A binder for this site on a bacterial DUF3253 domain-containing protein has to reconcile two kinds of chemistry. Nonpolar side chains, spread over helices, strands and proline-rich loops, lie among charged residues that are costly to shield from water without a partner. The binder here is a nanobody (VHH). Every structure and every effect on binding described below comes from calculation, with no experiment behind it.

Target: MTGPHAQAVYLSAMTPTDEEIAQMLLQLARSRGPGKTFCPSEAARALTSDWRPLMPRIRDVAAALPLIATQKGIPVDPVNARGPIRLRLAPDPDQGRRASRG

Starting nanobody: EVQLVESGGGLVQPGGSLRLSCAASGFVLSFYYMSWVRQAPGKGLEWIGYINIEGKATYNPSLKSLVTISRDNSKNTLYLQMNSLRAEDTATYYCAKEVFINRGGGGGYYMDYWGQGTTVTVSS

Residues are numbered sequentially along each chain, not by an antibody scheme. Each round is compared with the current lead, initially the starting nanobody.

Round 1 tests p.Gly107Tyr in CDR3, and the predicted effect is neutral. Glycine has no lasting contact, while the tyrosine ring rests on target Ile68. That added surface brings no clear benefit, so glycine stays.

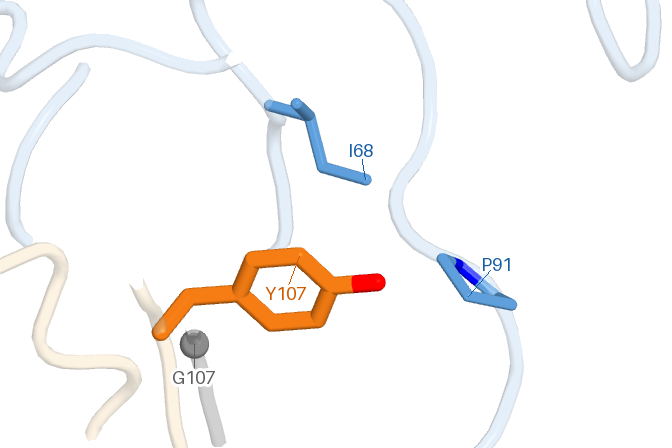
The p.Gly107Tyr site with target Ile68 and Pro91, showing the old residue in gray, the new in orange and the target's in blue. These views use one predicted model apiece and draw its polar contacts as dashes; the description keeps to bonds found in a majority of the models.

Round 2, p.Asn102Tyr in CDR3, also leaves the prediction about level. Asparagine only grazes the target. Tyrosine hydrogen-bonds to the backbone of target Ala69 and lies along Pro75, Val76 and Asp77, but binder Trp47 loses target Gln95. The replacement is set aside.

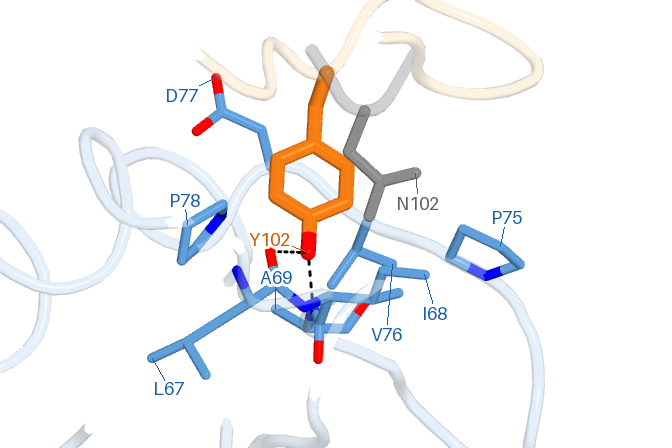
The p.Asn102Tyr site among target Ala69, Pro75, Val76 and Asp77.

In round 3, p.Phe31Thr in CDR1 has a negative predicted effect. Phenylalanine covers a helical patch of target Glu19, Ala22, Gln23 and Leu26. The threonine variant cannot be placed reliably, so lost coverage by a smaller side chain is only a plausible explanation. Phe31 remains.

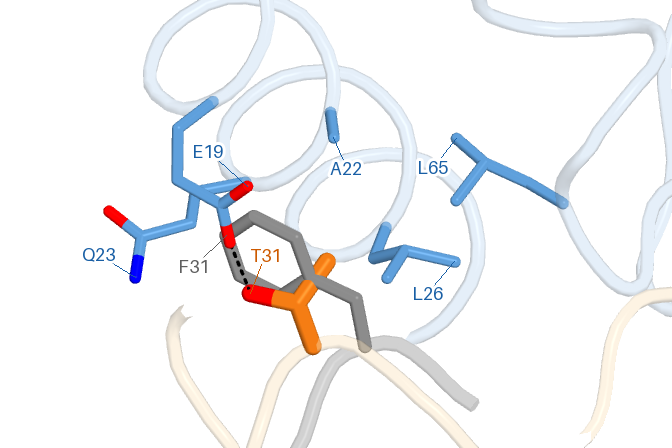
The p.Phe31Thr site facing target Glu19, Ala22, Gln23 and Leu26.

Round 4 makes p.Asn102Gln, with a positive predicted effect. Where asparagine hardly reaches the target, glutamine leans on its Ile68 and hydrogen-bonds to the backbone of its Ala69 and Val76. One extra methylene probably brings the amide within range. This variant becomes the current lead.

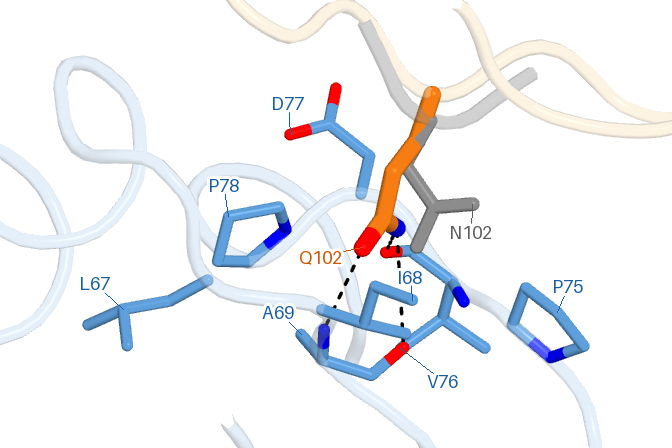
The p.Asn102Gln site with target Ile68, Ala69 and Val76.

For round 5, p.Asn52Arg + p.Met111Thr, the predicted effect is negative. In CDR2, arginine turns a marginal contact with target Asp92 into a salt bridge. In CDR3, threonine gives up methionine's contact with target Ala99 and a backbone hydrogen bond to target Gly102. Binder Ile53 and Glu54 also stop resting against target Arg30. The losses may outweigh the new charge pair, but the blame cannot be divided, and both replacements are dropped.

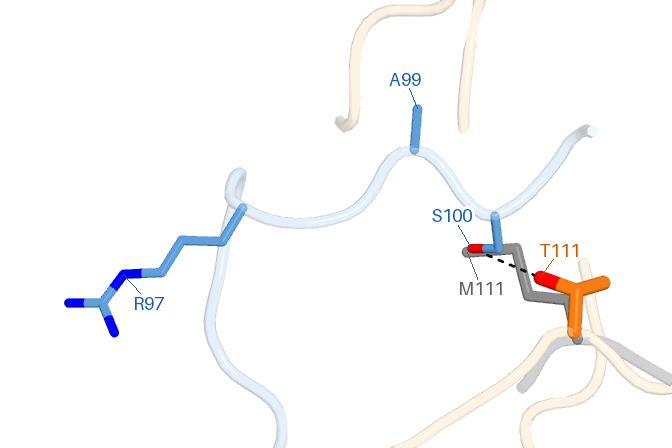
The p.Met111Thr site near target Arg97, Ala99 and Ser100.

Round 6 combines p.Tyr50Arg + p.Glu54Asp in CDR2, and the predicted effect is again negative. Arginine keeps tyrosine's contact with target Pro93, while the shorter acid scarcely reaches target Arg30. Binder Tyr33 also loses its close fit against target Asp92. Either replacement could be responsible, and neither is kept.

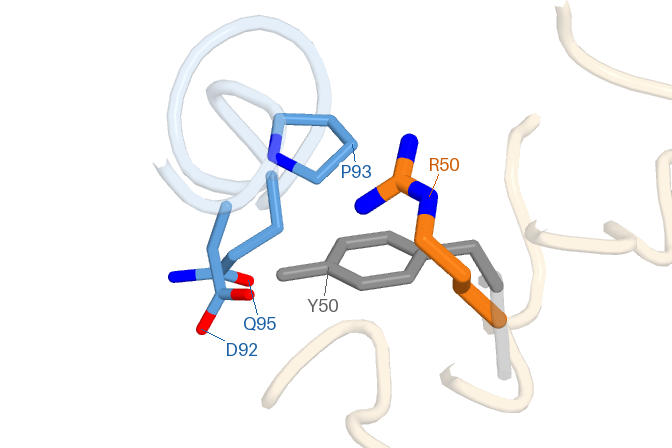
The p.Tyr50Arg site beside target Asp92, Pro93 and Gln95.

With p.Phe100Val in CDR3, round 7 has a neutral predicted effect. Valine retains target Ala90 and exchanges Ile68 for Pro66. Binder Gln102 trades its hydrogen bonds to target Ala69 and Val76 for one to the Leu67 backbone. The loop seems to find a comparable arrangement, and the current lead stands.

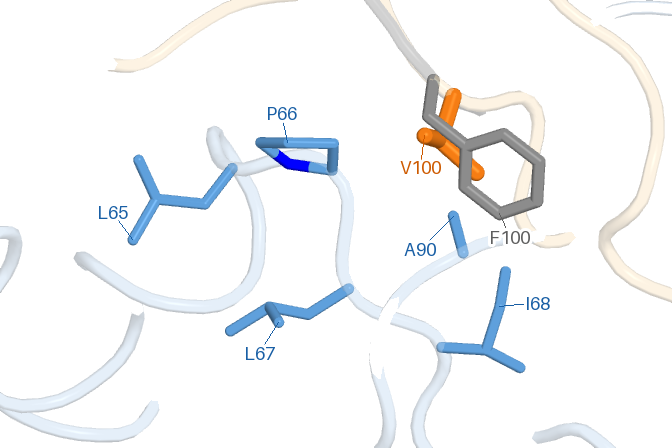
The p.Phe100Val site with target Pro66, Ile68 and Ala90.

Round 8 tries p.Phe31His, whose predicted effect is negative. Histidine meets the same target helix residues as phenylalanine, so these contacts do not explain the result. A more polar ring may suit target Ala22 and Leu26 less well, though contacts also shift along the target's tail. Phenylalanine is retained.

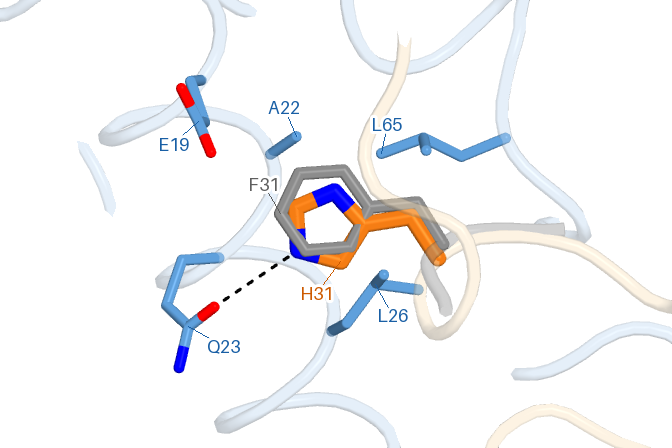
The p.Phe31His site against target Glu19, Ala22, Gln23 and Leu26.

Round 9 pairs p.Tyr33Ala + p.Gly107Tyr, and the predicted effect is positive. In CDR1, alanine keeps target Pro93 but surrenders Pro66 and the hydrogen bond to Asp92, which now bonds to binder Asn52. Binder Tyr107 adds contact with target Ile68 and Pro91. Since Tyr107 alone is neutral in the starting nanobody, the gain may depend on its surroundings or on the alanine. Both replacements enter the current lead.

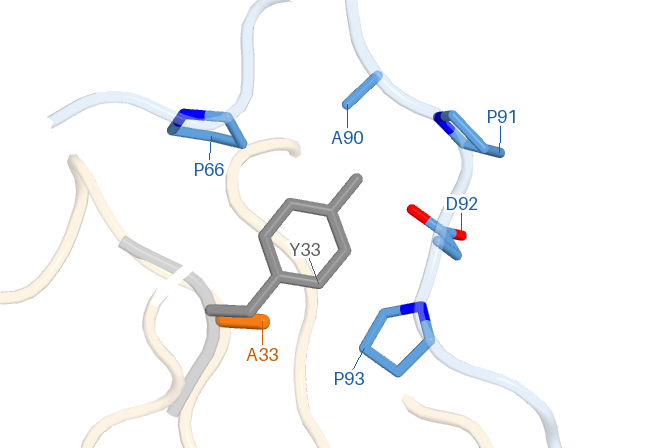
The p.Tyr33Ala site with target Pro66, Asp92 and Pro93.

In round 10, p.Ala33Tyr + p.Tyr109Trp has a large positive predicted effect. The restored Tyr33 regains target Pro66 and the Asp92 hydrogen bond. In CDR3, tryptophan preserves tyrosine's bond to the target Pro91 backbone and its contact with Pro93, and reaches Pro66 and Ala90 in place of Asp92. Aromatic faces fit well against proline rings, which may explain the gain, although neither replacement is tested alone. Both are carried forward.

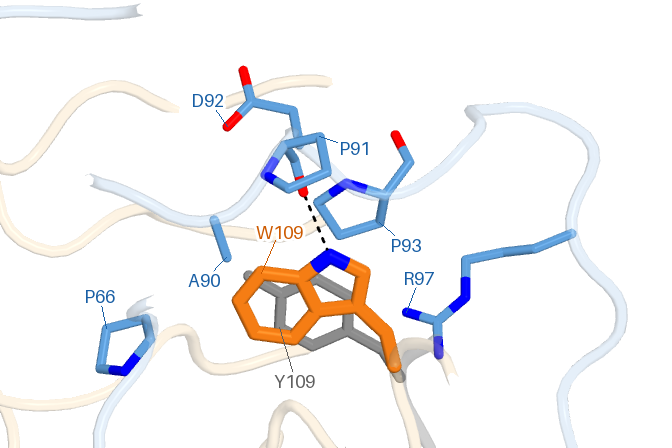
The p.Tyr109Trp site among target Pro66, Ala90, Pro91 and Pro93.

Round 11 applies the reversal p.Gln102Asn, and the predicted effect is negligible. Asparagine holds the backbone bond to target Val76 but lets go of Ile68, Ala69 and Pro78. The advantage of glutamine in round 4 thus appears to depend on the rest of the binder. The current lead keeps Gln102.

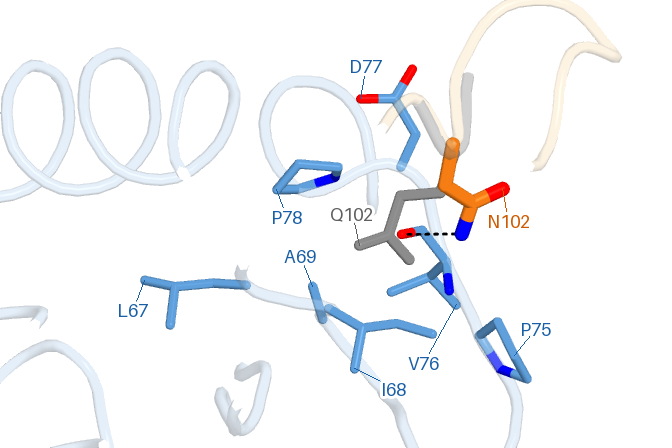
The p.Gln102Asn site with target Ile68, Ala69, Val76 and Pro78.

For p.Arg103Thr in CDR3, round 12 returns a neutral prediction. Arginine forms a salt bridge with target Asp77 and touches Val79, whereas threonine has no steady partner. The bridge may barely repay the cost of removing water from its charges, or new contacts by binder Phe100 and Tyr107 may compensate. Arg103 stays.

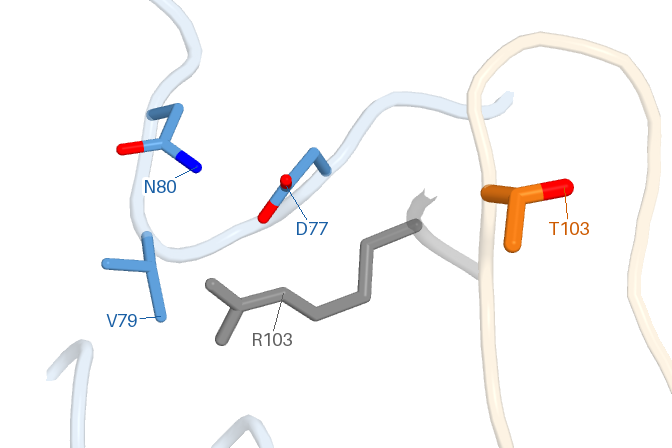
The p.Arg103Thr site near target Asp77, Val79 and Asn80.

Round 13 introduces p.Phe31Tyr + p.Tyr32Gly in CDR1, with a strongly negative predicted effect. Tyr31 still covers the target helix and adds a hydrogen bond to its Gln23, but Gly32 abandons target Leu65. Farther off, binder Gln102 loses target Ile68 and Ala69. Glycine may loosen the loop, or the added hydroxyl may fit poorly; the pair does not separate these explanations. Both are rejected.

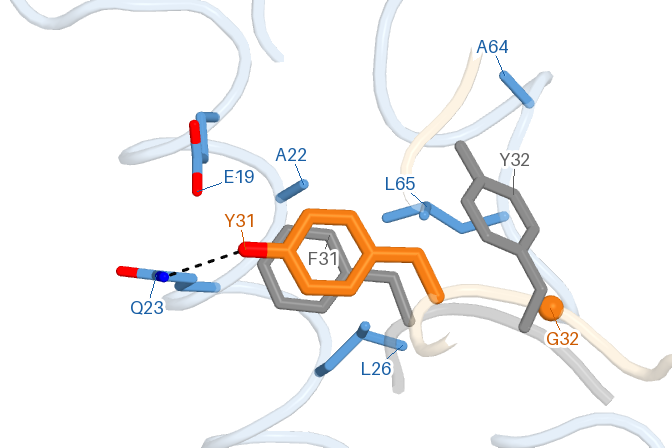
The p.Phe31Tyr + p.Tyr32Gly sites with target Ala22, Gln23, Leu26 and Leu65.

In round 14, the predicted effect of p.Phe100Val + p.Trp109Lys is strongly negative. Lysine keeps the bond to the target Pro91 backbone and the Pro93 contact, but loses Pro66 and Ala90. Valine touches only target Pro66, leaving Ile68, Ala90 and Pro91. Its tolerance in round 7 casts suspicion on the loss of tryptophan, although that test uses a different lead, and removing both rings may compound the cost. The current lead is unchanged.

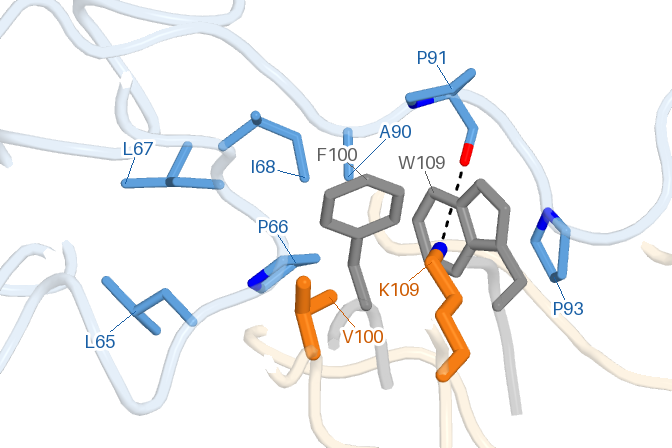
The p.Phe100Val + p.Trp109Lys sites with target Pro66, Ile68, Ala90, Pro91 and Pro93.

Round 15 takes p.Glu54Asp alone, and the predicted effect is neutral. Aspartate lies less snugly against target Arg30 but preserves the salt bridge, suggesting that either acid serves here. This hints that Arg50 is the liability in round 6, though the backgrounds differ. Glu54 is kept.

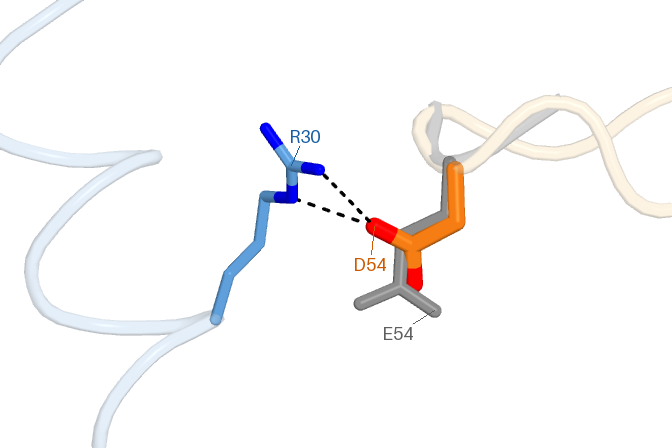
The p.Glu54Asp site opposite target Arg30.

Round 16, p.Phe31His + p.Gln102Ile, gives a negative predicted effect. Histidine retains only target Ala22 and Leu26 on the helix. Isoleucine touches target Ile68 and Val76, but its side chain cannot make glutamine's hydrogen bonds to the backbone. Histidine is already unfavorable alone in round 8, so isoleucine's share is uncertain. Neither is adopted.

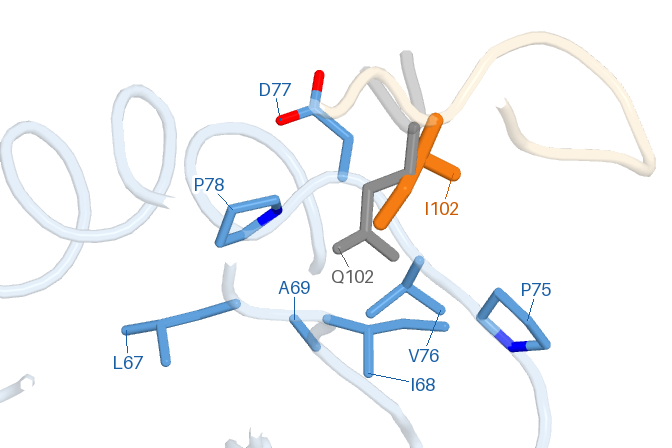
The p.Gln102Ile site with target Ile68, Ala69 and Val76.

The best design of the series is the lead from round 10. It differs from the start by p.Asn102Gln + p.Gly107Tyr + p.Tyr109Trp, and its predicted binding is far better, with a confidently modelled interface.

Final nanobody: EVQLVESGGGLVQPGGSLRLSCAASGFVLSFYYMSWVRQAPGKGLEWIGYINIEGKATYNPSLKSLVTISRDNSKNTLYLQMNSLRAEDTATYYCAKEVFIQRGGGYGWYMDYWGQGTTVTVSS

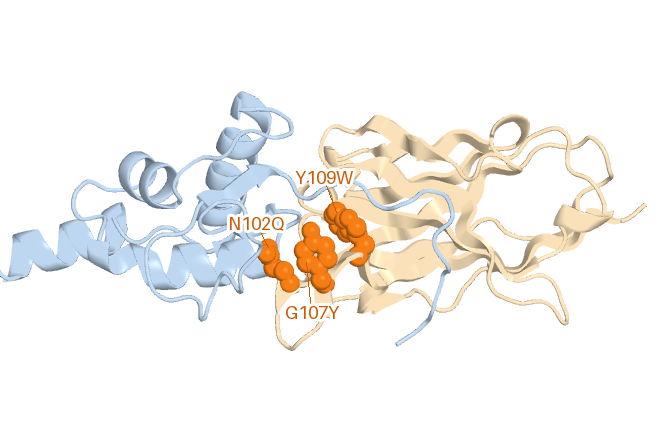
The whole final complex, with the target pale blue, the binder pale orange and side chains that differ from the start as orange spheres.

Against this target, the predictions favor aromatic coverage of two surfaces. On the helix bearing target Ala22 and Leu26, they prefer phenylalanine at binder position 31, with neighboring Tyr32 on target Leu65. Around target Pro66, Ala90, Pro91 and Pro93, they favor binder Tyr33 and Trp109 together, each combining ring contact with a hydrogen bond. Binder Phe100 and Tyr107 extend this coverage to target Ile68, though neither shows a benefit on its own.

The polar positions allow more freedom in the models. An amide at binder 102 suits the target backbone, with glutamine matching or beating asparagine. Either acid at binder 54 can pair with target Arg30, and the salt bridge from binder Arg103 is dispensable. The predictions disfavor threonine or histidine at 31, and the combinations that strip the ring from 32 or 109 or put arginine at 50 or 52. An added hydrogen bond or salt bridge does not by itself ensure better predicted binding.